The target was a co-chaperone DjlA N-terminal domain-containing protein from Gammaproteobacteria.

Target sequence: MSIASLSGILKIFSGSEPSAEEQAQLAKEVMLMTLARATASDTNIKDIEIEKVREVLLARTGDDFSSSEIRVAANSELYEKAPLDKYLSTSAKQMSSADRVSIAQALAEVIQADGRVSNPEINFFNACVSALGITAAELMGLNGES

Starting antibody Fv (VH and VL, each numbered sequentially): VH: QVQLQESGAELVRPGASVKLSCKASGYTSTRDIFNWVKQRPGQGLEWIGNINTSNGKTNYNQKFKDKATLTVDKSSNTAYIQLSSPTSEDSAVYYCTRLLRLVDYWGQGTTLTVSA VL: DIQLTQSPALMSASPGEKVTMTCSASSSDIVIYWYQQKPRSSPKPWIYLTSKLASGVPARFSGSGSGTSYSLTISSMEAEDAATYYCQQGSDYPHTFGGGTKLELK

All structures and binding effects described here were computational predictions, not measurements.

## Mutant 1

The VH p.Arg101Lys form was predicted to grip the target about as tightly as the starting design, which remained the reference. In CDR-H3, VH Lys101 lost the arginine's salt bridge to target Glu109 and packed against Leu142 instead of Asn143. It kept the backbone hydrogen bond to Gln112 and still lay near the like-charged Arg60. The salt bridge apparently offered little net benefit.

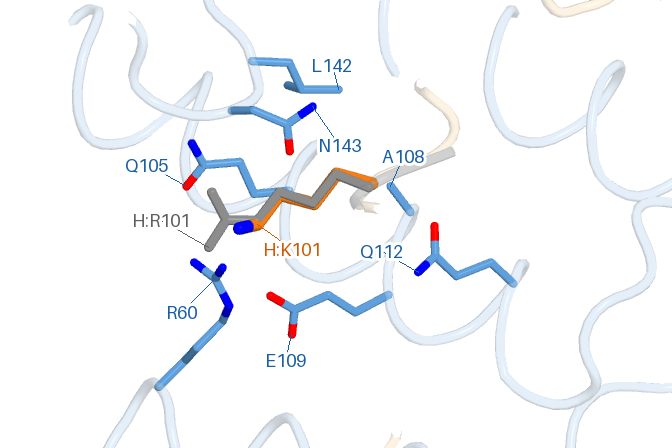
VH p.Arg101Lys near target Arg60, Glu109 and Gln112, with the old side chain in gray, the new in orange and target residues in blue. Throughout, dashed lines are the polar contacts of just the one model drawn; a bond that most other predictions lack is treated as absent in the text.

## Mutant 2

Predicted binding strength for VH p.Tyr105Asn with VL p.Asp29Gly/p.Ser91Asp was far below that of the reference, and no reliable pose emerged. VH Tyr105 had rested against target Asn143, VL Asp29 had grazed Asn119, and VL Ser91 had hydrogen-bonded to the Val117 backbone. A carboxylate may have suited that backbone poorly, although no replacement was isolated.

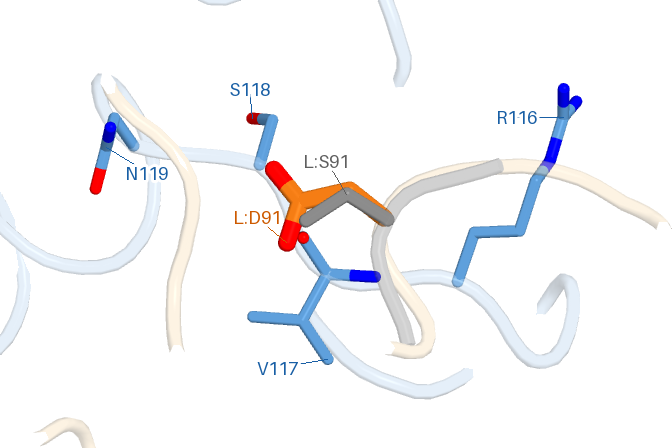
VL p.Ser91Asp, superimposed on the reference pose, beside target Arg116, Val117 and Ser118.

## Mutant 3

VH p.Arg101Tyr with VL p.Ile30Val/p.Tyr93Phe made the Fv a stronger predicted binder and became the reference. VH Tyr101 exchanged charge repulsion with target Arg60 for a hydrogen bond, and its ring lay against Gln105, Ala108, Glu109, Leu139 and Met140. The pose shifted, bringing VH Leu100, Val103 and Tyr105 onto target Met140.

VL Val30 retained the backbone bond to target Asn119, while VL Phe93 lost the hydrogen bond to Asp114 but packed against Gly115 and Arg116. The tyrosine's fit to a partly polar, partly hydrophobic site plausibly helped, though the three replacements shared the result.

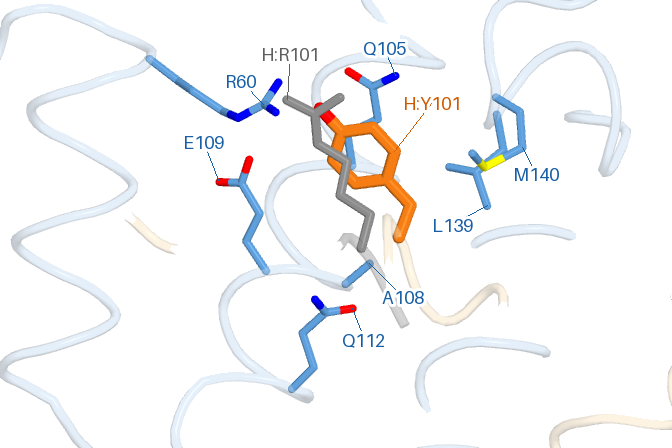
VH p.Arg101Tyr among target Arg60, Gln105, Glu109, Leu139 and Met140.

## Mutant 4

With VH p.Asn52Leu/p.Tyr101Phe and VL p.Leu49Arg, modelled binding deteriorated sharply, and the Fv could not be placed with confidence. VH Asn52 had only brushed target Ala113. However, VH Phe101 lacked the hydroxyl for bonding to Arg60, and VL Arg49 introduced charge where leucine had met the hydrophobic target Ile122. Either could have been costly.

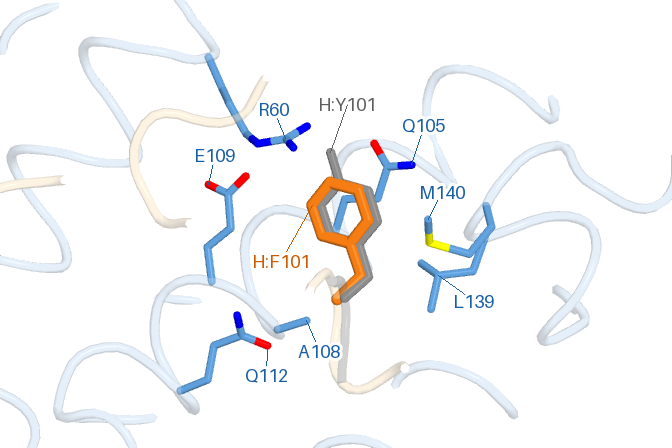
VH p.Tyr101Phe near target Arg60, Glu109 and Met140.

## Mutant 5

The VH p.Arg31Leu/p.Leu100Pro/p.Tyr101Glu form was expected to hold the target far less tightly than the reference. VH Leu31 replaced a salt bridge to target Glu109 with packing, VH Pro100 lost Met140, and VH Glu101 made only glancing contacts. The pose moved, and although VH Thr30 gained hydrogen bonds, VH Leu99 and Leu102 lost their backbone bonds to target Gln112. CDR-H3 thus appeared to have lost its footing.

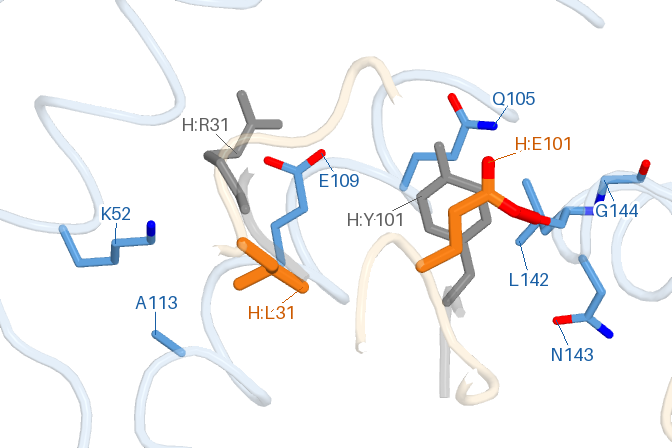
VH p.Arg31Leu/p.Tyr101Glu with target Lys52, Gln105 and Glu109.

## Mutant 6

Computed binding strength for VH p.Leu99Ile with VL p.Val31Thr/p.Leu49Ile fell far short of the reference, leaving no dependable pose. VH Leu99 had packed and hydrogen-bonded against target Gln112, VL Val31 had covered Val117 to Asn119, and VL Leu49 had met Ile122. Because the replacements conserved size, branching or polarity may have mattered.

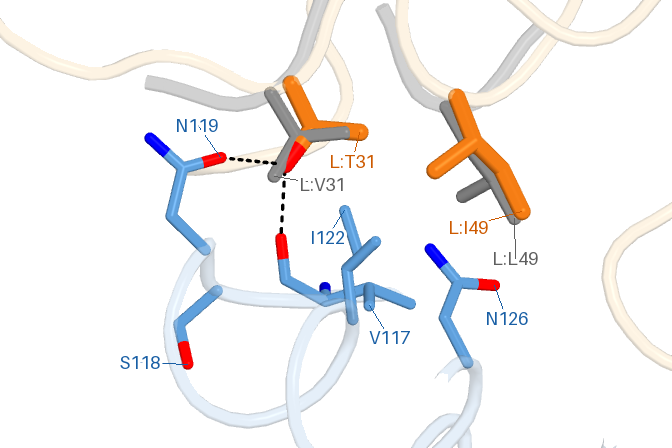
VL p.Val31Thr/p.Leu49Ile beside target Val117, Asn119 and Ile122.

## Mutant 7

VH p.Ile33Phe/p.Leu102Arg with VL p.Lys52Asn left a much weaker predicted binder whose placement was uncertain. VH Ile33 had lain against target Gly115, and VL Lys52 had hydrogen-bonded to Asn126. VH Leu102 had occupied a hydrophobic patch formed by target Ala108, Ile111 and Phe125, probably a poor environment for arginine, although the other replacements may also have contributed.

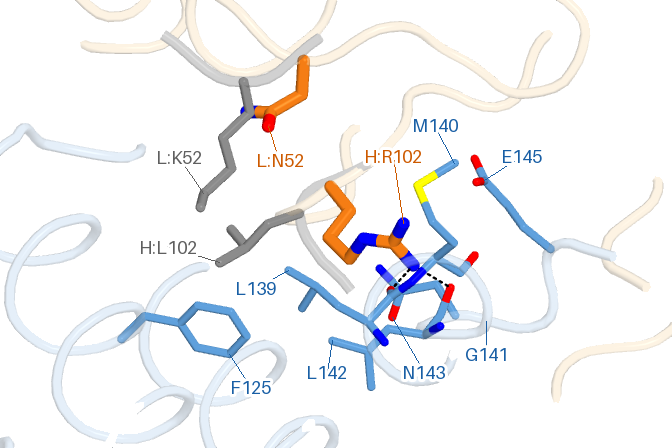
VH p.Leu102Arg and VL p.Lys52Asn near target Phe125, Leu139 and Met140.

## Mutant 8

Under VH p.Arg31Lys/p.Ile33Tyr/p.Leu102Pro, predicted binding declined steeply, and no convincing complex formed. The original residues had paired with target Glu109, packed against Gly115 and filled the hydrophobic patch, respectively. Proline lacks both leucine's reach and an amide hydrogen, so it might have disturbed both that packing and the backbone bond to target Gln112. An aromatic ring may also have crowded Gly115.

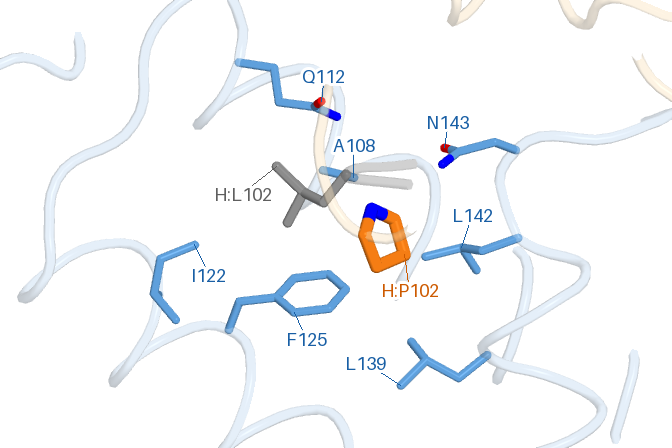
VH p.Leu102Pro near target Ala108, Gln112 and Phe125.

## Mutant 9

The VL p.Lys52Leu form was predicted to grip far less tightly than the reference and yielded no trustworthy pose. This CDR-L2 lysine had hydrogen-bonded to target Asn126, which a leucine side chain cannot do. As the sole replacement, it suggested a need for a long, polar side chain, consistent with the earlier mutant carrying the shorter asparagine.

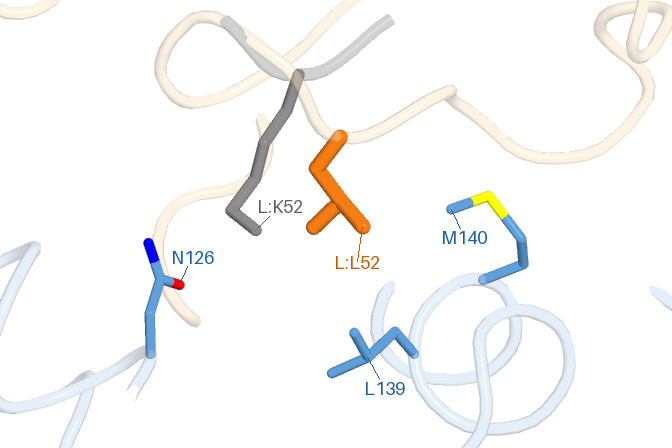
VL p.Lys52Leu near target Asn126, Leu139 and Met140.

## Mutant 10

Predicted binding strength for VL p.Gly90Asn exceeded that of the reference, and this mutant took its place. In CDR-L3, VL Asn90 preserved the main-chain hydrogen bond with target Val117 and added packing against that residue, which glycine had not provided. This closer fit probably outweighed the lost contact between VL His95 and target Arg116.

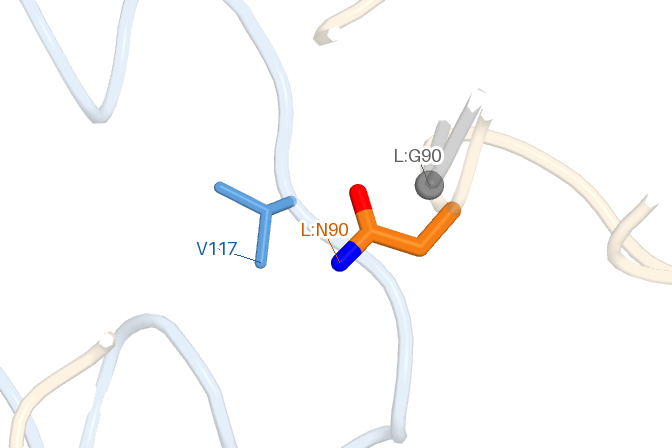
VL p.Gly90Asn beside target Val117.

## Mutant 11

VH p.Arg31Asn/p.Tyr101Leu with VL p.Asn90Tyr left the Fv a weaker predicted binder. VH Asn31 gained packing against target Lys52 and a hydrogen bond to the Gln112 backbone. However, VH Leu101 reached target Leu142 while losing Glu109, Leu139 and Met140, and VL Tyr90 kept only the main-chain bond to Val117. The packing losses presumably dominated.

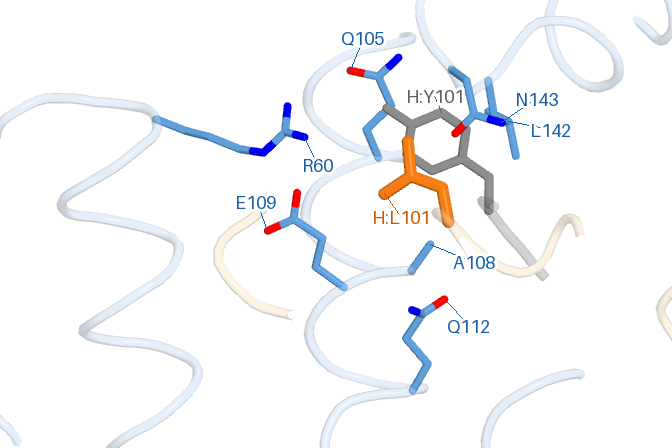
VH p.Tyr101Leu among target Gln105, Ala108, Gln112 and Leu142.

## Mutant 12

With VH p.Arg31Ile/p.Tyr105Lys and VL p.Phe93Tyr, modelled binding improved, and the mutant became the reference. VH Arg31 had by then only skimmed target Ala59 and Glu109, whereas isoleucine packed against Lys52 without bringing a like charge. VL Tyr93 restored the hydrogen bond to the target Asp114 backbone while retaining contact with Gly115 and Arg116. Together these gains seemed to outweigh the looser contact of VH Lys105 with target Met140.

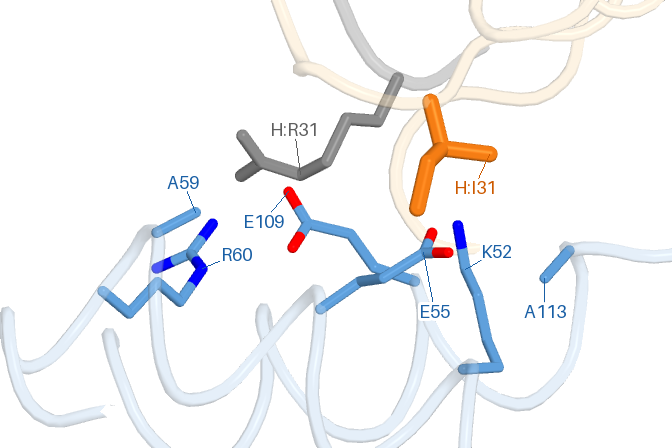
VH p.Arg31Ile near target Lys52, Ala59 and Glu109.

## Mutant 13

The VH p.Leu100Val/p.Leu102Arg and VL p.Ser91Glu form was expected to hold the target much more loosely, and its pose was unresolved. VH Leu100 had contacted target Met140, VH Leu102 the hydrophobic patch, and VL Ser91 the Val117 backbone. Arginine at VH 102 and an acid at VL 91 had both accompanied large predicted losses before, though neither was tested alone.

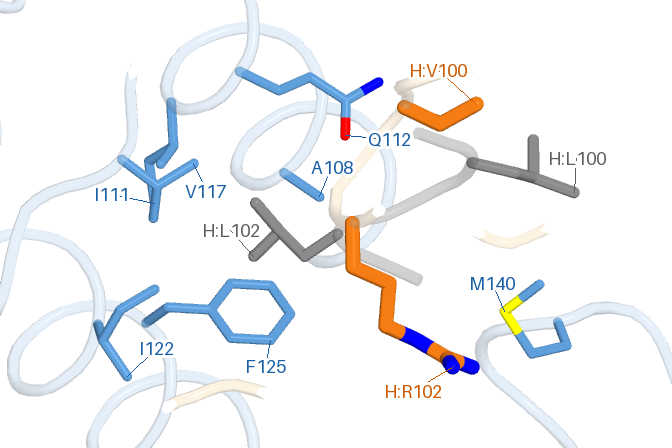
VH p.Leu100Val/p.Leu102Arg, superimposed on the reference pose, near target Ile111, Phe125 and Met140.

## Mutant 14

Computed binding strength for VH p.Thr30Asn with VL p.Asp29Pro/p.Asp92Gly was far lower than for the reference, with no credible pose. The original residues had only grazed target Ala59, Asn119 and Arg116, respectively, so contacts did not explain the loss. Proline and glycine may have altered the loop conformations.

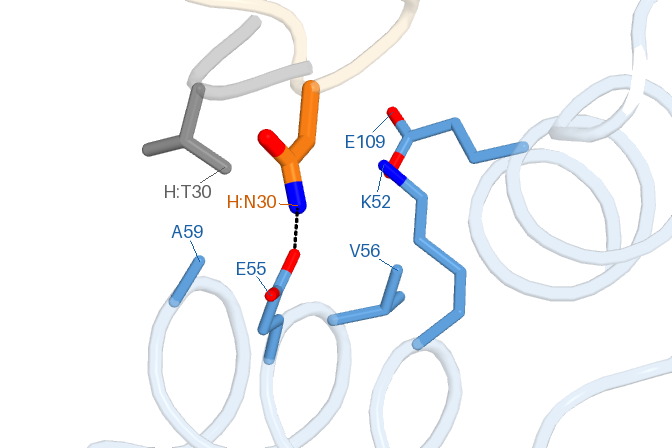
VH p.Thr30Asn near target Glu55, Val56 and Ala59.

## Mutant 15

VH p.Asn55Asp/p.Lys105Tyr with VL p.Asn90Gly left a far weaker predicted binder. This occurred although VH Asp55 formed a new salt bridge with target Lys52, VH Tyr105 regained Met140, and CDR-H1 added contacts. Both VL Gly90 and VH Leu102 lacked the reference's packing against target Val117. That agreed with the earlier benefit of VL Asn90, but did not clearly account for so large a decline.

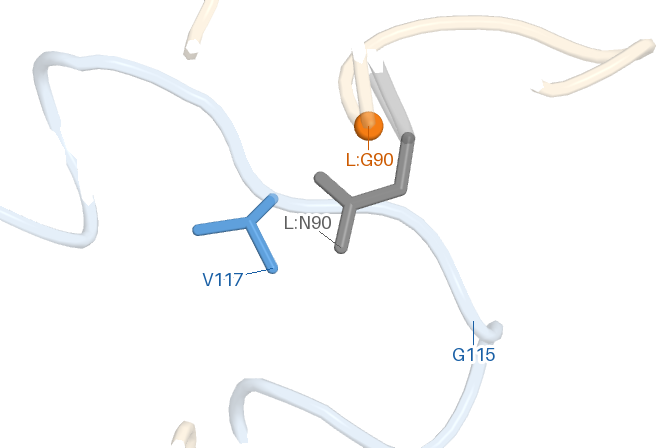
VL p.Asn90Gly beside target Gly115 and Val117.

## Mutant 16

With VH p.Leu100Phe, predicted binding held roughly steady, and the reference was retained. Phenylalanine packed against target Met140 as leucine had, suggesting that this site accepted a larger hydrophobic side chain without rewarding it.

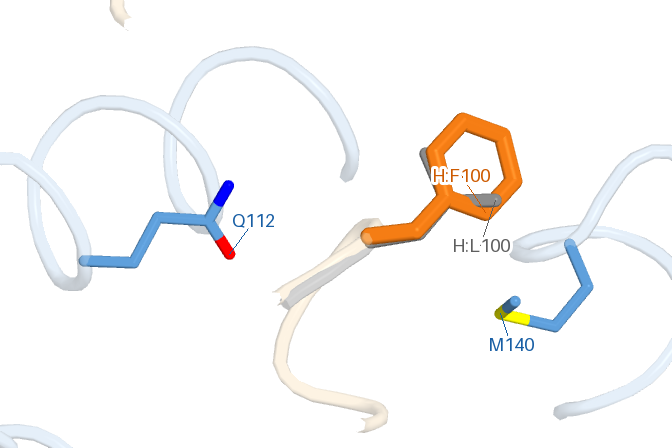
VH p.Leu100Phe near target Gln112 and Met140.

## Mutant 17

The VL p.Asp29His/p.Val31Thr/p.Tyr48Leu form was predicted to grip less tightly than the reference. VL His29 gained a main-chain bond with target Asn119, and framework VL Leu48 reached Met140 where tyrosine had brushed Ala136. However, VL Thr31 traded packing along target Val117 to Asn119 for a hydrogen bond to the Val117 backbone. VH Leu100, Tyr101 and Leu102 also lost target Met140, Leu139 and Ile111, respectively. The new contacts apparently failed to compensate.

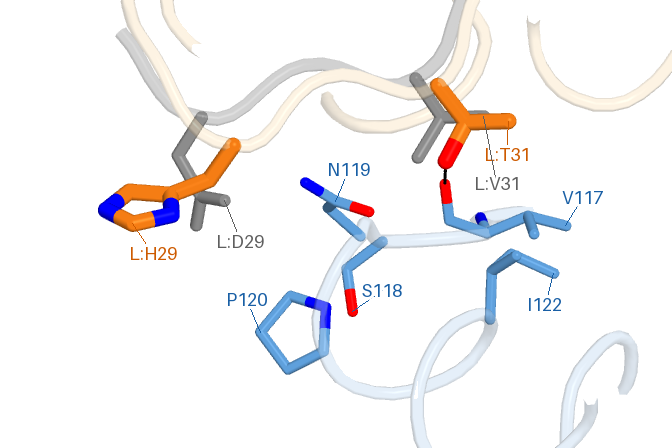
VL p.Asp29His/p.Val31Thr beside target Val117, Ser118 and Asn119.

## The resulting design and the target's preferences

Mutant 12 was the best design overall, with a confidently modelled interface and far stronger predicted binding than the starting Fv. It carried VH p.Arg31Ile/p.Arg101Tyr/p.Tyr105Lys and VL p.Ile30Val/p.Gly90Asn, with VL Tyr93 restored.

Final sequence: VH: QVQLQESGAELVRPGASVKLSCKASGYTSTIDIFNWVKQRPGQGLEWIGNINTSNGKTNYNQKFKDKATLTVDKSSNTAYIQLSSPTSEDSAVYYCTRLLYLVDKWGQGTTLTVSA VL: DIQLTQSPALMSASPGEKVTMTCSASSSDVVIYWYQQKPRSSPKPWIYLTSKLASGVPARFSGSGSGTSYSLTISSMEAEDAATYYCQQNSDYPHTFGGGTKLELK

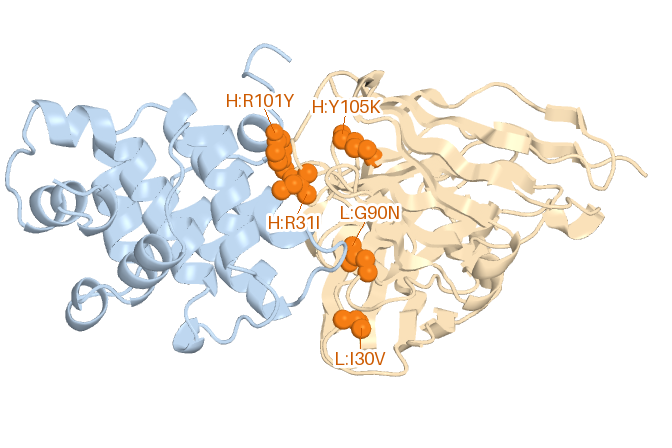
The final complex, with the target in pale blue, the binder in pale orange and side chains differing from the start as orange spheres.

On the target's helices, the predictions favored a CDR-H3 fastened to Gln112 by backbone hydrogen bonds. They favored tyrosine at VH 101, spanning target Arg60 to Met140, leucine at VH 102 against Ala108, Ile111 and Phe125, and either leucine or phenylalanine at VH 100 against Met140. Isoleucine at VH 31 appeared to suit target Lys52.

Along the target's Asp114 to Asn119 stretch, the preferred designs combined hydrogen bonds to the backbone with close packing, using VL Val31, Asn90, Ser91, Tyr93 and His95. Nearby, VL Leu49 covered target Ile122, and VL Lys52 bonded to Asn126. Single replacements gave the clearest support to VL Asn90 and Lys52.

The predictions argued against leucine at VL 52 and, less certainly because replacements were combined, against charge or proline at VH 102, acids at VL 91, aromatics at VH 33 and threonine at VL 31. Overall, they favored preserving hydrophobic packing and backbone bonds over adding peripheral salt bridges.